A phenylalanine lies among leucines and a valine where several helices of the target meet, forming a hydrophobic patch bordered by charged side chains. The target is a trigger factor C-terminal domain-containing protein from the Parcubacteria group, possibly a single domain of it, and the binder is a 121-residue nanobody. All structures and effects described here come from computation, not experiment.

Target sequence: MSQKEVIQQFVDELIKQASLDDLPGELLDEQKKNLLAEVERRLGLAVARHLEGEDLDELSRLLETEDIETETLLEFFRSKVANFDELVKETLTKFATEFLQSFPAEIKV

Starting nanobody: EVQLVESGGGLVQPGGSLRLSCAASGRYFEEMIAGWFRQAPGKGRELVASITGIGRNTYYPDSVEGRFTISRDNAKRMVYLQMNSLRAEDTAVYYCAAARLGFLRGAKRYWGQGTQVTVSS

The predicted pose of the binder on its target:
């Protein structure tokens, strides 16, 4: 399963746990899109905090290629973050906790 | 989405100083990696400074280290490049750039229009 599929599955599960999966189709699509964007932003920030000095130069060179492959970017991140899989897991766990706690108890069902 | 506008370029004598400014608009600027690139005639575009969104980490290539300083003000949505001890070799169009890491979605980069810096007697 790709990392993209893992993140999509994570978002789908959050929607279900928040009892948002019965929204009308257009509203549900909008909510999924917003959640996915926020999850990707949080993961990007978490990784960015591990980049220093020459890492920024290397990243800038990679970004000069308009068609950078996702696997190339993942390999770069894995090389710079000592416990990359744990960072991803912790970031997703924190996001889920904060998201679900933003609902009143009666709504969370 | 993000728009970047440079200002502050011009003509300056060797050994002089110049300060470039970049005004940013759009969402999440404070989370983006920002930088300055330059392109001299007949040459490729090269990075001359970069700075993380919170401004804690900077990078400079050897050609400008010690002479150029990047900074940012997230409240004002500004990025700056202070250029000191300028040399003829610094003559180029300078571009402000910003990048958002989309993690697995790749990255999105934004460019300004460029501002000319000319170092000449």
């Amino acid at each position: 399963m790709s990392q993209k599929e893992v993140i999509q599955q994570f978002v789908d599960e959050l929607i279900k746990q928040a009892s948002l999966d019965d929204l009308p189709g257009e509203l549900l699509d909008e909510q999924k899109k917003n959640l996915l964007a926020e999850v990707e932003r949080r993961l990007g920030l978490a990784v960015a905090r591990h980049l220093e000095g020459e890492d920024l130069d290397e990243l800038s060179r990679l970004l000069e290629t308009e068609d950078i492959e996702t696997e190339t970017l993942l390999e770069f991140f894995r090389s710079k973050v000592a416990n990359f899989d744990e960072l991803v897991k912790e970031t997703l766990t924190k996001f889920a906790t904060e998201f679900l706690q933003s609902f009143p108890a009666e709504i969370k069902v | 989405e993000v728009q970047l506008v440079e200002s502050g370029g011009g003509l300056v004598q060797p050994g002089g100083s110049l300060r470039l400014s970049c005004a940013a608009s759009g969402r999440y600027f404070e989370e983006m990696i920002a930088g300055w690139f330059r392109q001299a005639p007949g040459k490729g575009r090269e990075l001359v400074a970069s700075i993380t969104g919170i401004g804690r980490n900077t990078y400079y290539p050897d050609s400008v280290e010690g002479r150029f300083t990047i900074s940012r003000d997230n409240a004002k949505r500004m990025v700056y490049l202070q250029m000191n001890s300028l040399r003829a070799e610094d003559t180029a169009v300078y571009y402000c750039a910003a990048a958002r890491l989309g993690f697995l979605r790749g990255a999105k980069r934004y460019w300004g229009q460029g501002t000319q810096v000319t170092v000449s007697s």

Numbering is sequential along each chain rather than by an antibody scheme, and mutations are always in the binder. That phenylalanine is target Phe77, which meets Leu101 and Phe103 of the binder's CDR3 loop. CDR1 lies by target Arg41, and CDR2 along target residues 51 to 57. The starting nanobody serves as the current lead until a variant surpasses it.

Binding of the target after Arg105Leu and Gly106Tyr in CDR3 is predicted to deteriorate. Arg105 rests against target Glu40, and Gly106 grazes target Leu73. The pair removes a positive charge beside an acid and adds a bulky ring, but no reliable pose emerges to show whether either matters.

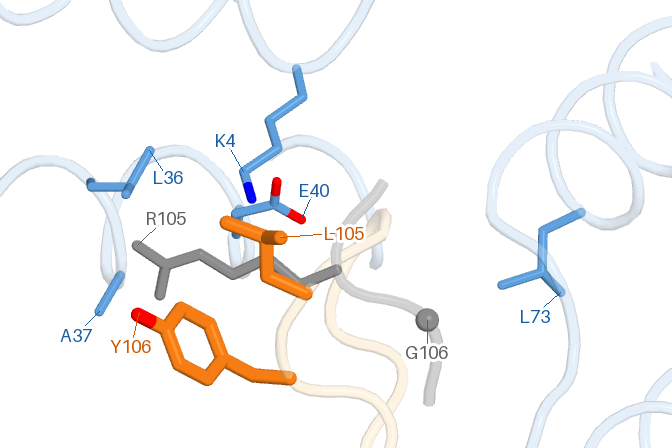
Arg105Leu and Gly106Tyr near target Ala37, Glu40 and Leu73, with old side chains gray, new ones orange and target residues blue. These views use one predicted model apiece and draw its polar contacts as dashes; the text follows the consensus of the predictions, so the two can differ.

After Glu31Gln and Gly106Val, the predicted affinity is lower. Glu31 in CDR1 forms a salt bridge with target Arg41 and touches target Leu45. Glutamine keeps the shape but not the charge, a plausible cost, although the variant cannot be placed reliably and the valine may contribute.

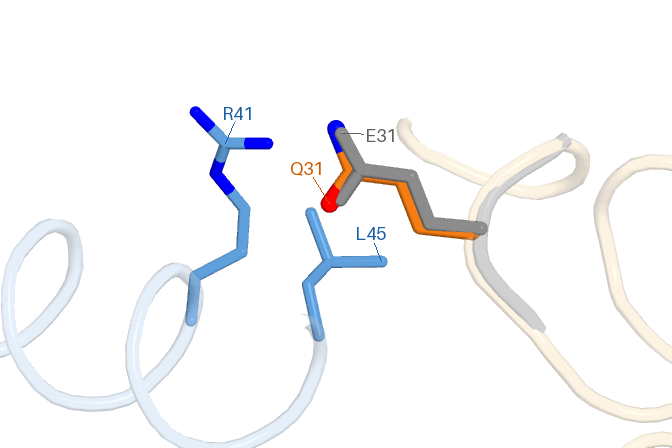
Glu31Gln, overlaid on the earlier pose, by target Arg41 and Leu45.

In the variant with Phe103Tyr and Ala107Arg, the modelled interaction is weakened. Phe103 fills a pocket lined by target Ile7, Leu43, Val47, Phe77, Phe84 and Val88, while Ala107 lies against target Leu63. The new pose is uncertain, but both mutations bring polar groups to greasy surfaces, where shedding water is costly.

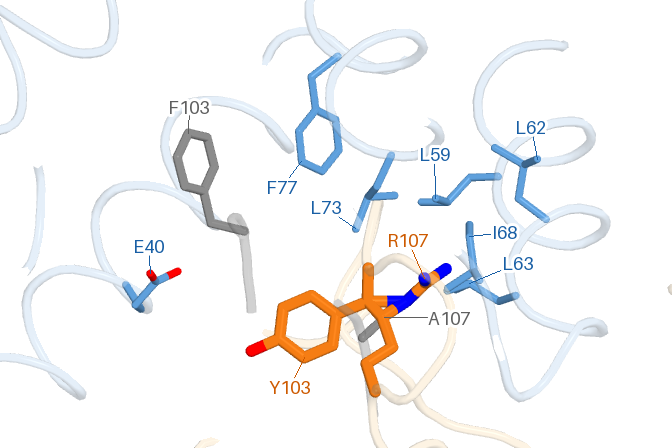
Phe103Tyr and Ala107Arg, overlaid on the earlier pose, near target Glu40, Leu63 and Phe77.

Pairing Phe103Tyr with Gly106Ile shifts predicted binding downward. Again there is no dependable pose. The recurrence of tyrosine suggests that its hydroxyl suits the pocket poorly, though the branched isoleucine near target Leu73 could also be responsible.

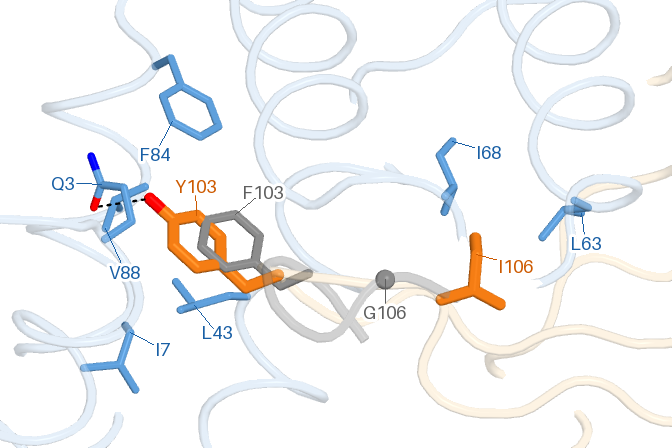
Phe103Tyr and Gly106Ile among target Ile7, Leu43, Leu63 and Phe84.

Binding after Leu101Tyr and Phe103Trp is computed to worsen. Leu101 fits against target Gly44, Ala48, Leu59 and Phe77, next to the pocket holding Phe103. Enlarging both side chains may overfill this space, but the model settles on no clear arrangement.

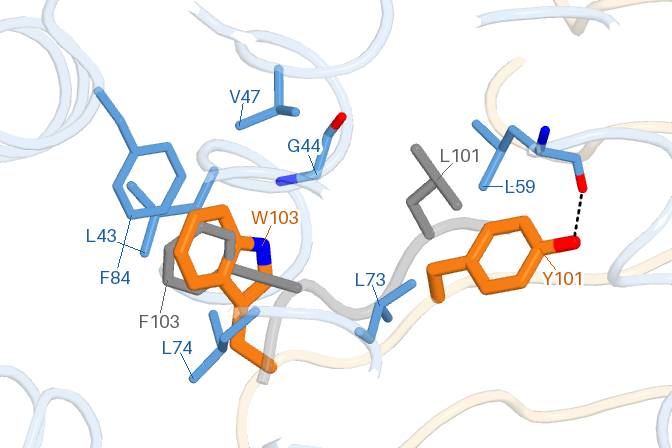
Leu101Tyr and Phe103Trp near target Leu43, Gly44, Val47 and Leu59.

After Gly102Arg and Arg109Phe, the expected affinity is higher, and this variant becomes the current lead. Arg109 had hydrogen-bonded to the backbone of target Ser60 and touched target Leu63. Phenylalanine instead spreads across target Leu56, Leu59, Ser60 and Leu63, while Arg102 only brushes target Glu40 and Gly44. Elsewhere, binder Ile33 gains packing against target Ala48 and Leu51, and binder Tyr28 and Asn57 lose hydrogen bonds. Added hydrophobic burial is a reasonable explanation, though neither mutation is tested alone.

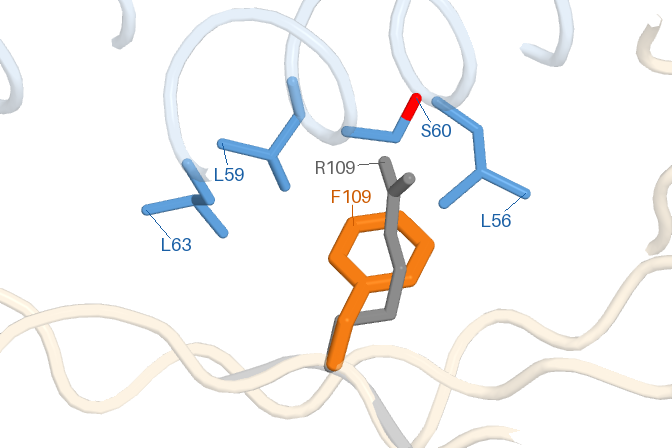
Arg109Phe against target Leu56, Leu59, Ser60 and Leu63, with the old binder overlaid on the new pose.

With Leu101Phe, Arg102Pro and Leu104Ile, the predicted interaction is greatly weakened. Leu101 sits against target Val47 and Phe77, and Leu104 reaches target Gln3, Lys4, Ile7, Thr70 and Leu74 while its backbone hydrogen-bonds to target Glu40. No credible pose remains. Proline restricts the backbone and both flanking side chains change shape, so the loop may no longer fit.

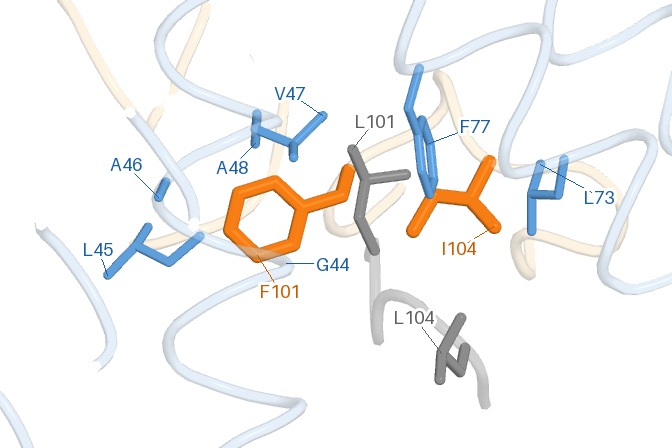
Leu101Phe and Leu104Ile, overlaid on the earlier pose, near target Gly44, Val47, Ala48 and Phe77.

For Arg102Gly with Arg105Gly, the computed trend in binding is downward. Arg105 had lain against target Ala37 and Glu40, whereas glycine scarcely reaches Glu40. Position 102 remains in light contact, and binder Leu101 loses its packing on target Phe77. Two glycines offer less surface and probably loosen the loop.

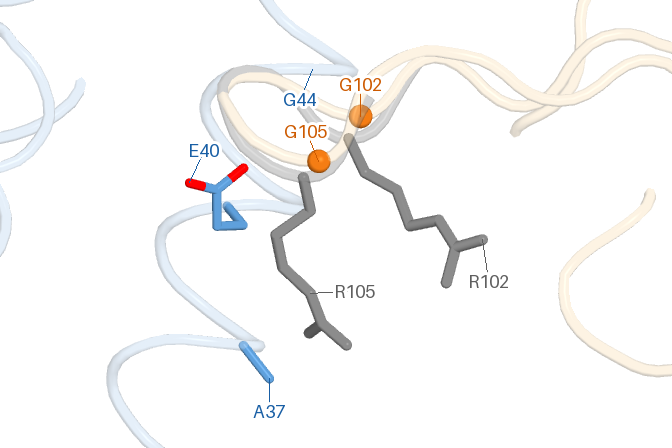
Arg102Gly and Arg105Gly beside target Ala37, Glu40 and Gly44.

Binding after Gly35Tyr, Arg100Gly and Arg102Val is predicted to deteriorate sharply, leaving no trustworthy pose. The original residues make only glancing contacts, with target Leu56, Arg41, and Glu40 and Gly44, respectively. Such contacts do not explain the size of the loss.

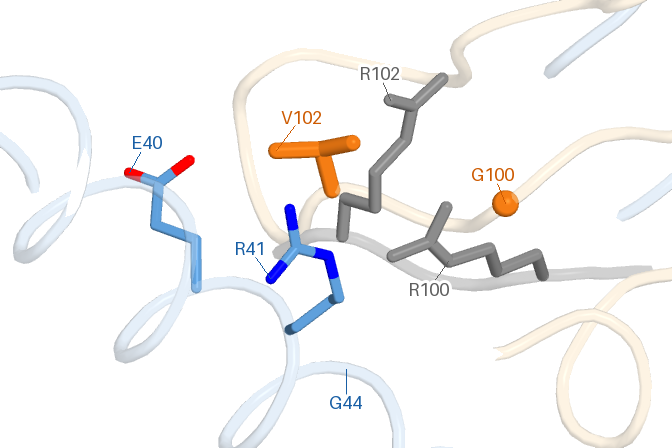
Arg100Gly and Arg102Val near target Glu40, Arg41 and Gly44.

After Tyr28Arg, Tyr59Asn and Phe103Ser, the modelled affinity is much lower. Tyr28 leans on target Arg41, Tyr59 covers target Gly53 and Glu54, and Phe103 occupies the hydrophobic pocket. The variant's placement is unresolved, but each change has a likely cost: arginine approaches a like charge, asparagine covers less surface, and serine is too small and polar to fill the pocket.

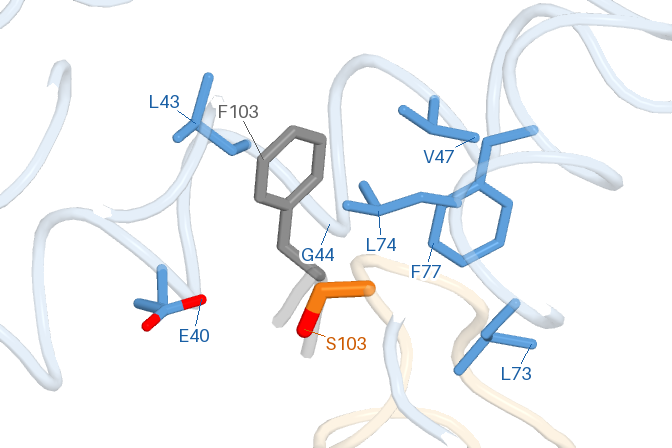
Phe103Ser, overlaid on the earlier pose, among target Leu43, Val47, Leu74 and Phe77.

In the variant carrying Glu31Asp and Leu101Trp, the interaction is expected to be far weaker. Aspartate retains the charge that pairs with target Arg41 but has a shorter reach. Tryptophan needs much more room than leucine beside target Gly44 and Ala48. Either could account for the absence of a convincing pose.

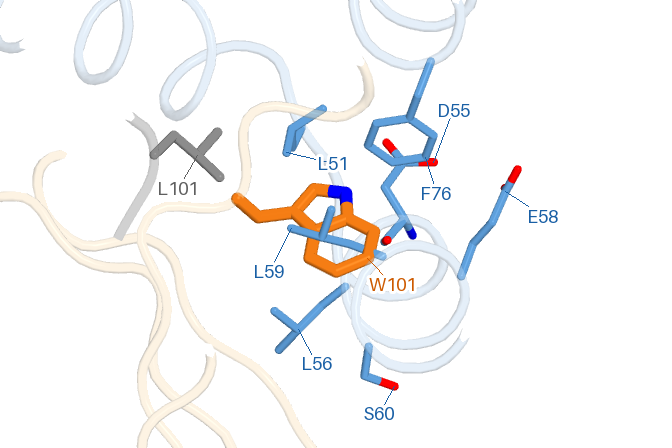
Leu101Trp, overlaid on the earlier pose, near target Leu51, Leu56 and Leu59.

Tyr28Gly together with Leu104Val sends predicted binding steeply downward. Glycine removes the ring that rests on target Arg41, and valine shortens the side chain lying between target Ile7, Thr70 and Leu74. Lost packing is the likely cause, although the new contacts cannot be established.

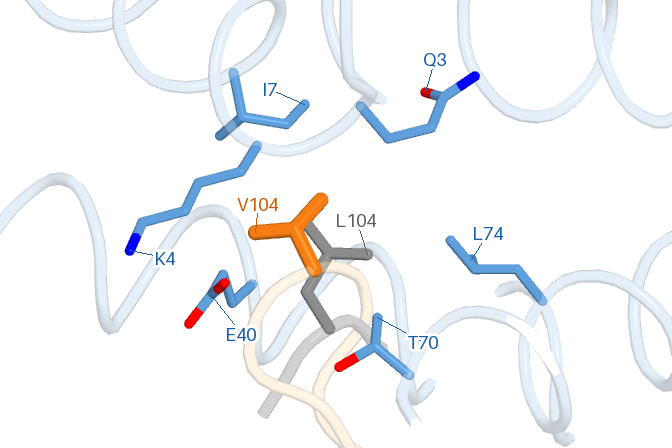
Leu104Val among target Gln3, Lys4, Ile7, Glu40, Thr70 and Leu74.

Binding after Arg102Leu, Lys108Ser and Phe109Arg is computed to decline. Leu102 stays at the fringe of target Glu40, and Ser108 loses the lysine's faint contact with target Leu63. Arg109 gives up the ring's packing on target Leu56, Leu59 and Ser60, and hydrogen-bonds to the backbone of target Leu63 and Glu64. In this combination the new bonds apparently fail to offset what is lost.

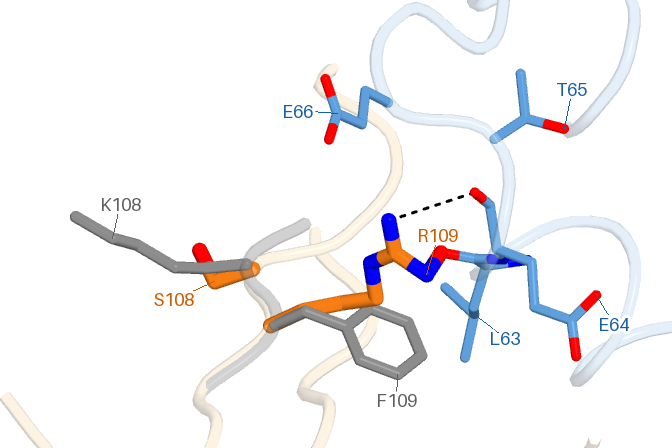
Phe109Arg and Lys108Ser by target Leu63 and Glu64, with the old binder overlaid on the new pose.

After Thr52Val and Leu101Gln, the predicted affinity is far lower, and the binding geometry becomes uncertain. Thr52 in CDR2 only skims target Leu51, and valine is similar in size. Glutamine is the likelier culprit, since it brings a polar amide to target Val47, Ala48 and Phe77, but the two effects are not separated.

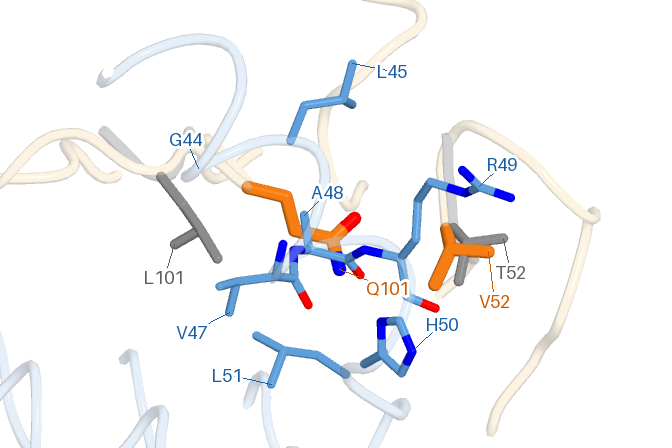
Thr52Val and Leu101Gln, overlaid on the earlier pose, near target Val47, Ala48 and Leu51.

In the variant with Ala99Asp, Arg100Glu and Phe109Arg, the modelled interaction is greatly strengthened, making it the current lead, with Arg102 retained. Ala99 had grazed target Leu56 and Leu59, whereas Asp99 rests against target Leu63. Glu100, like its predecessor, barely reaches target Arg41, but an acid there may replace repulsion with attraction. Arg109 trades hydrophobic packing for a hydrogen bond to target Ser60.

CDR2 also engages more closely: Thr52 meets target Leu56, Ile54 meets target Leu45, and Asn57 regains its hydrogen bond to the backbone of target Leu51. Since Phe109Arg also appears in a poorer variant, its value seems to depend on the accompanying mutations.

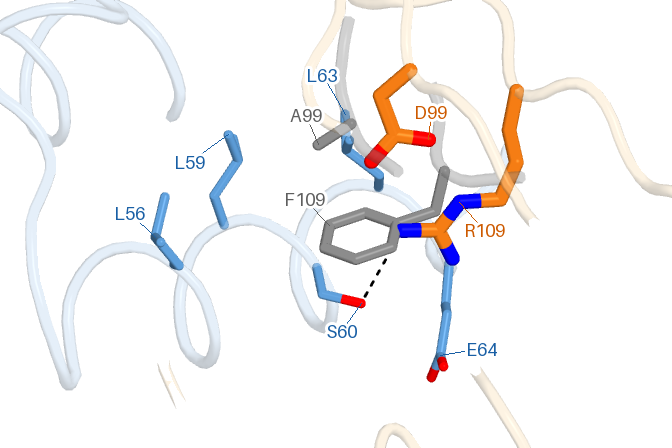
Ala99Asp and Phe109Arg near target Leu56, Leu59, Ser60 and Leu63.

Applied to this background, Arg105Leu and Gly106Tyr move predicted binding upward, and both are carried into the current lead. Leu105 forfeits a salt bridge with target Glu40 but packs against that residue and target Ala37. Tyr106 lightly touches target Thr70, where glycine had grazed Leu73. Binder Arg102 now leans on target Arg41, and the backbone of binder Leu104 bonds to target Glu40, although binder Leu101 loses some packing. The same pair was unfavorable in the starting nanobody, so the intervening changes at positions 99, 100 and 102 presumably alter how the loop accommodates it.

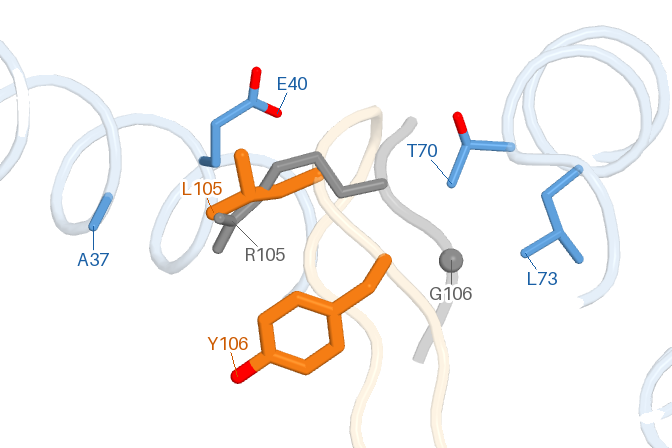
Arg105Leu and Gly106Tyr beside target Ala37, Glu40, Thr70 and Leu73.

Binding after Asn57Tyr and Tyr59Lys is expected to deteriorate greatly. Asn57 hydrogen-bonds to the backbone of target Arg49 and Leu51, and Tyr59 lies across target Gly53, Glu54, Leu56 and Asp57. No reliable pose is found. The compact amide and flat ring probably fit this stretch better than their replacements, even though lysine complements the nearby acids in charge.

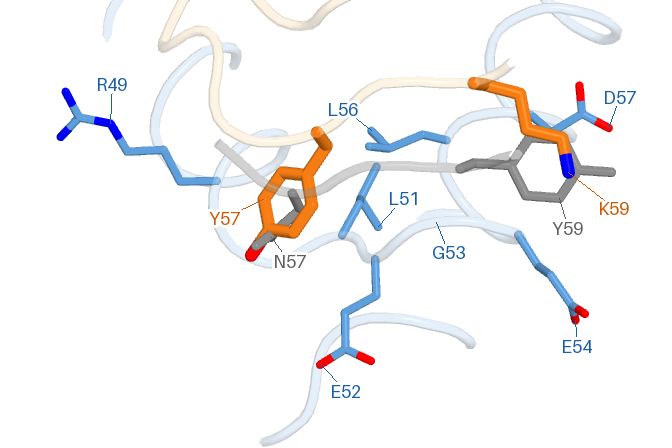
Asn57Tyr and Tyr59Lys along target Arg49, Leu51, Glu54, Leu56 and Asp57.

After Ile54Asp and Leu105Gly, the computed affinity is much lower. Asp54 forms a salt bridge with target Arg49 but sacrifices the isoleucine's packing on target Leu45 and Arg49. Gly105 leaves target Ala37 and Glu40 and merely brushes target Ile68, Thr70 and Leu73, while binder Leu104 loses its backbone bond to Glu40. The new ion pair appears to be poor compensation for lost packing and a shifted loop.

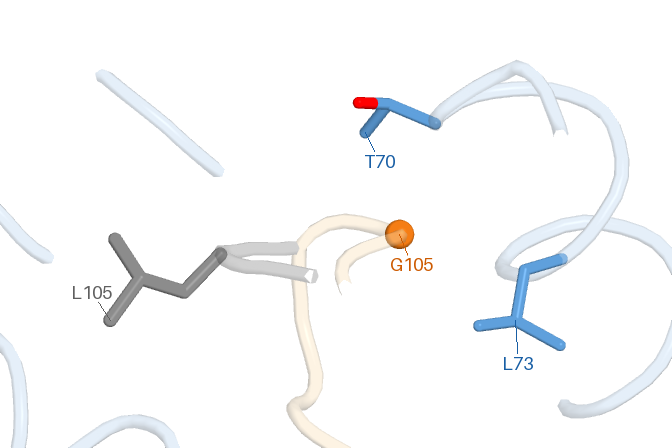
Leu105Gly near target Thr70 and Leu73, with the old binder overlaid on the new pose.

With Tyr59Pro and Leu105Asn, the predicted interaction is severely weakened and cannot be modelled with confidence. Proline removes the ring lying over target Gly53 and Leu56 and may distort the binder's strand. Asparagine puts a polar group where leucine packs against target Ala37 and Glu40. Both could contribute.

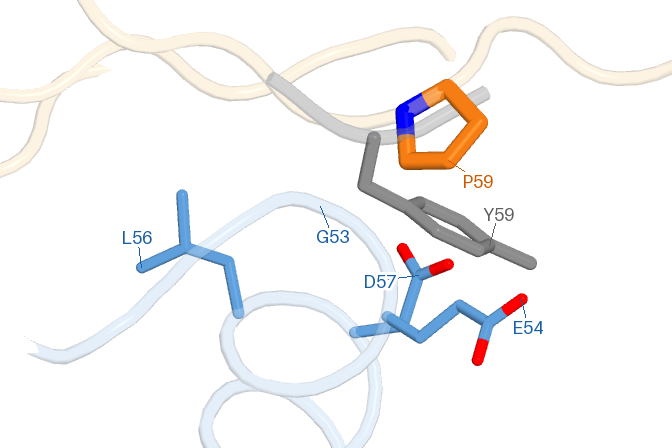
Tyr59Pro by target Gly53, Glu54, Leu56 and Asp57.

The best design overall carries Ala99Asp, Arg100Glu, Gly102Arg, Arg105Leu and Gly106Tyr, all in CDR3, with position 109 back at its original arginine. Its interface is modelled with confidence, and it is predicted to bind far better than the starting nanobody.

Final sequence: EVQLVESGGGLVQPGGSLRLSCAASGRYFEEMIAGWFRQAPGKGRELVASITGIGRNTYYPDSVEGRFTISRDNAKRMVYLQMNSLRAEDTAVYYCAADELRFLLYAKRYWGQGTQVTVSS

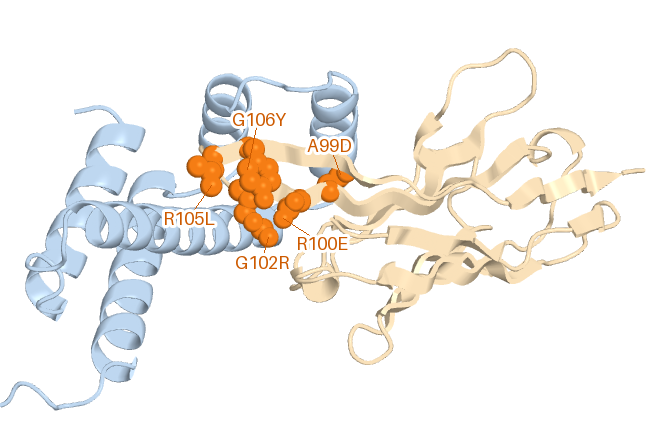
The final complex, with the target pale blue, the binder pale orange and side chains that differ from the start as orange spheres.

For this target, the predictions favor a hydrophobic CDR3 core of closely matched shape: Phe103 in the pocket of target Ile7, Leu43, Val47, Phe77 and Phe84, Leu101 against target Phe77, and Leu104 by target Thr70 and Leu74, with its backbone bonded to target Glu40. Around this core they favor Glu31 and Tyr28 at target Arg41, a nonpolar Ile54 on target Leu45, the amide of Asn57 at the target backbone, and the ring of Tyr59 over target Gly53 to Asp57.

The gains come from the rest of CDR3, and they come in combinations: acids at 99 and 100 with Arg102 and with Arg109 bonded to target Ser60, followed by Leu105 and Tyr106. The predictions argue against resizing the core residues or making them polar, placing glycine at 105, and trading established packing for a charge pair. Because every variant changes several residues, these preferences are inferences, and a mutation rejected in one background may deserve another test in the next.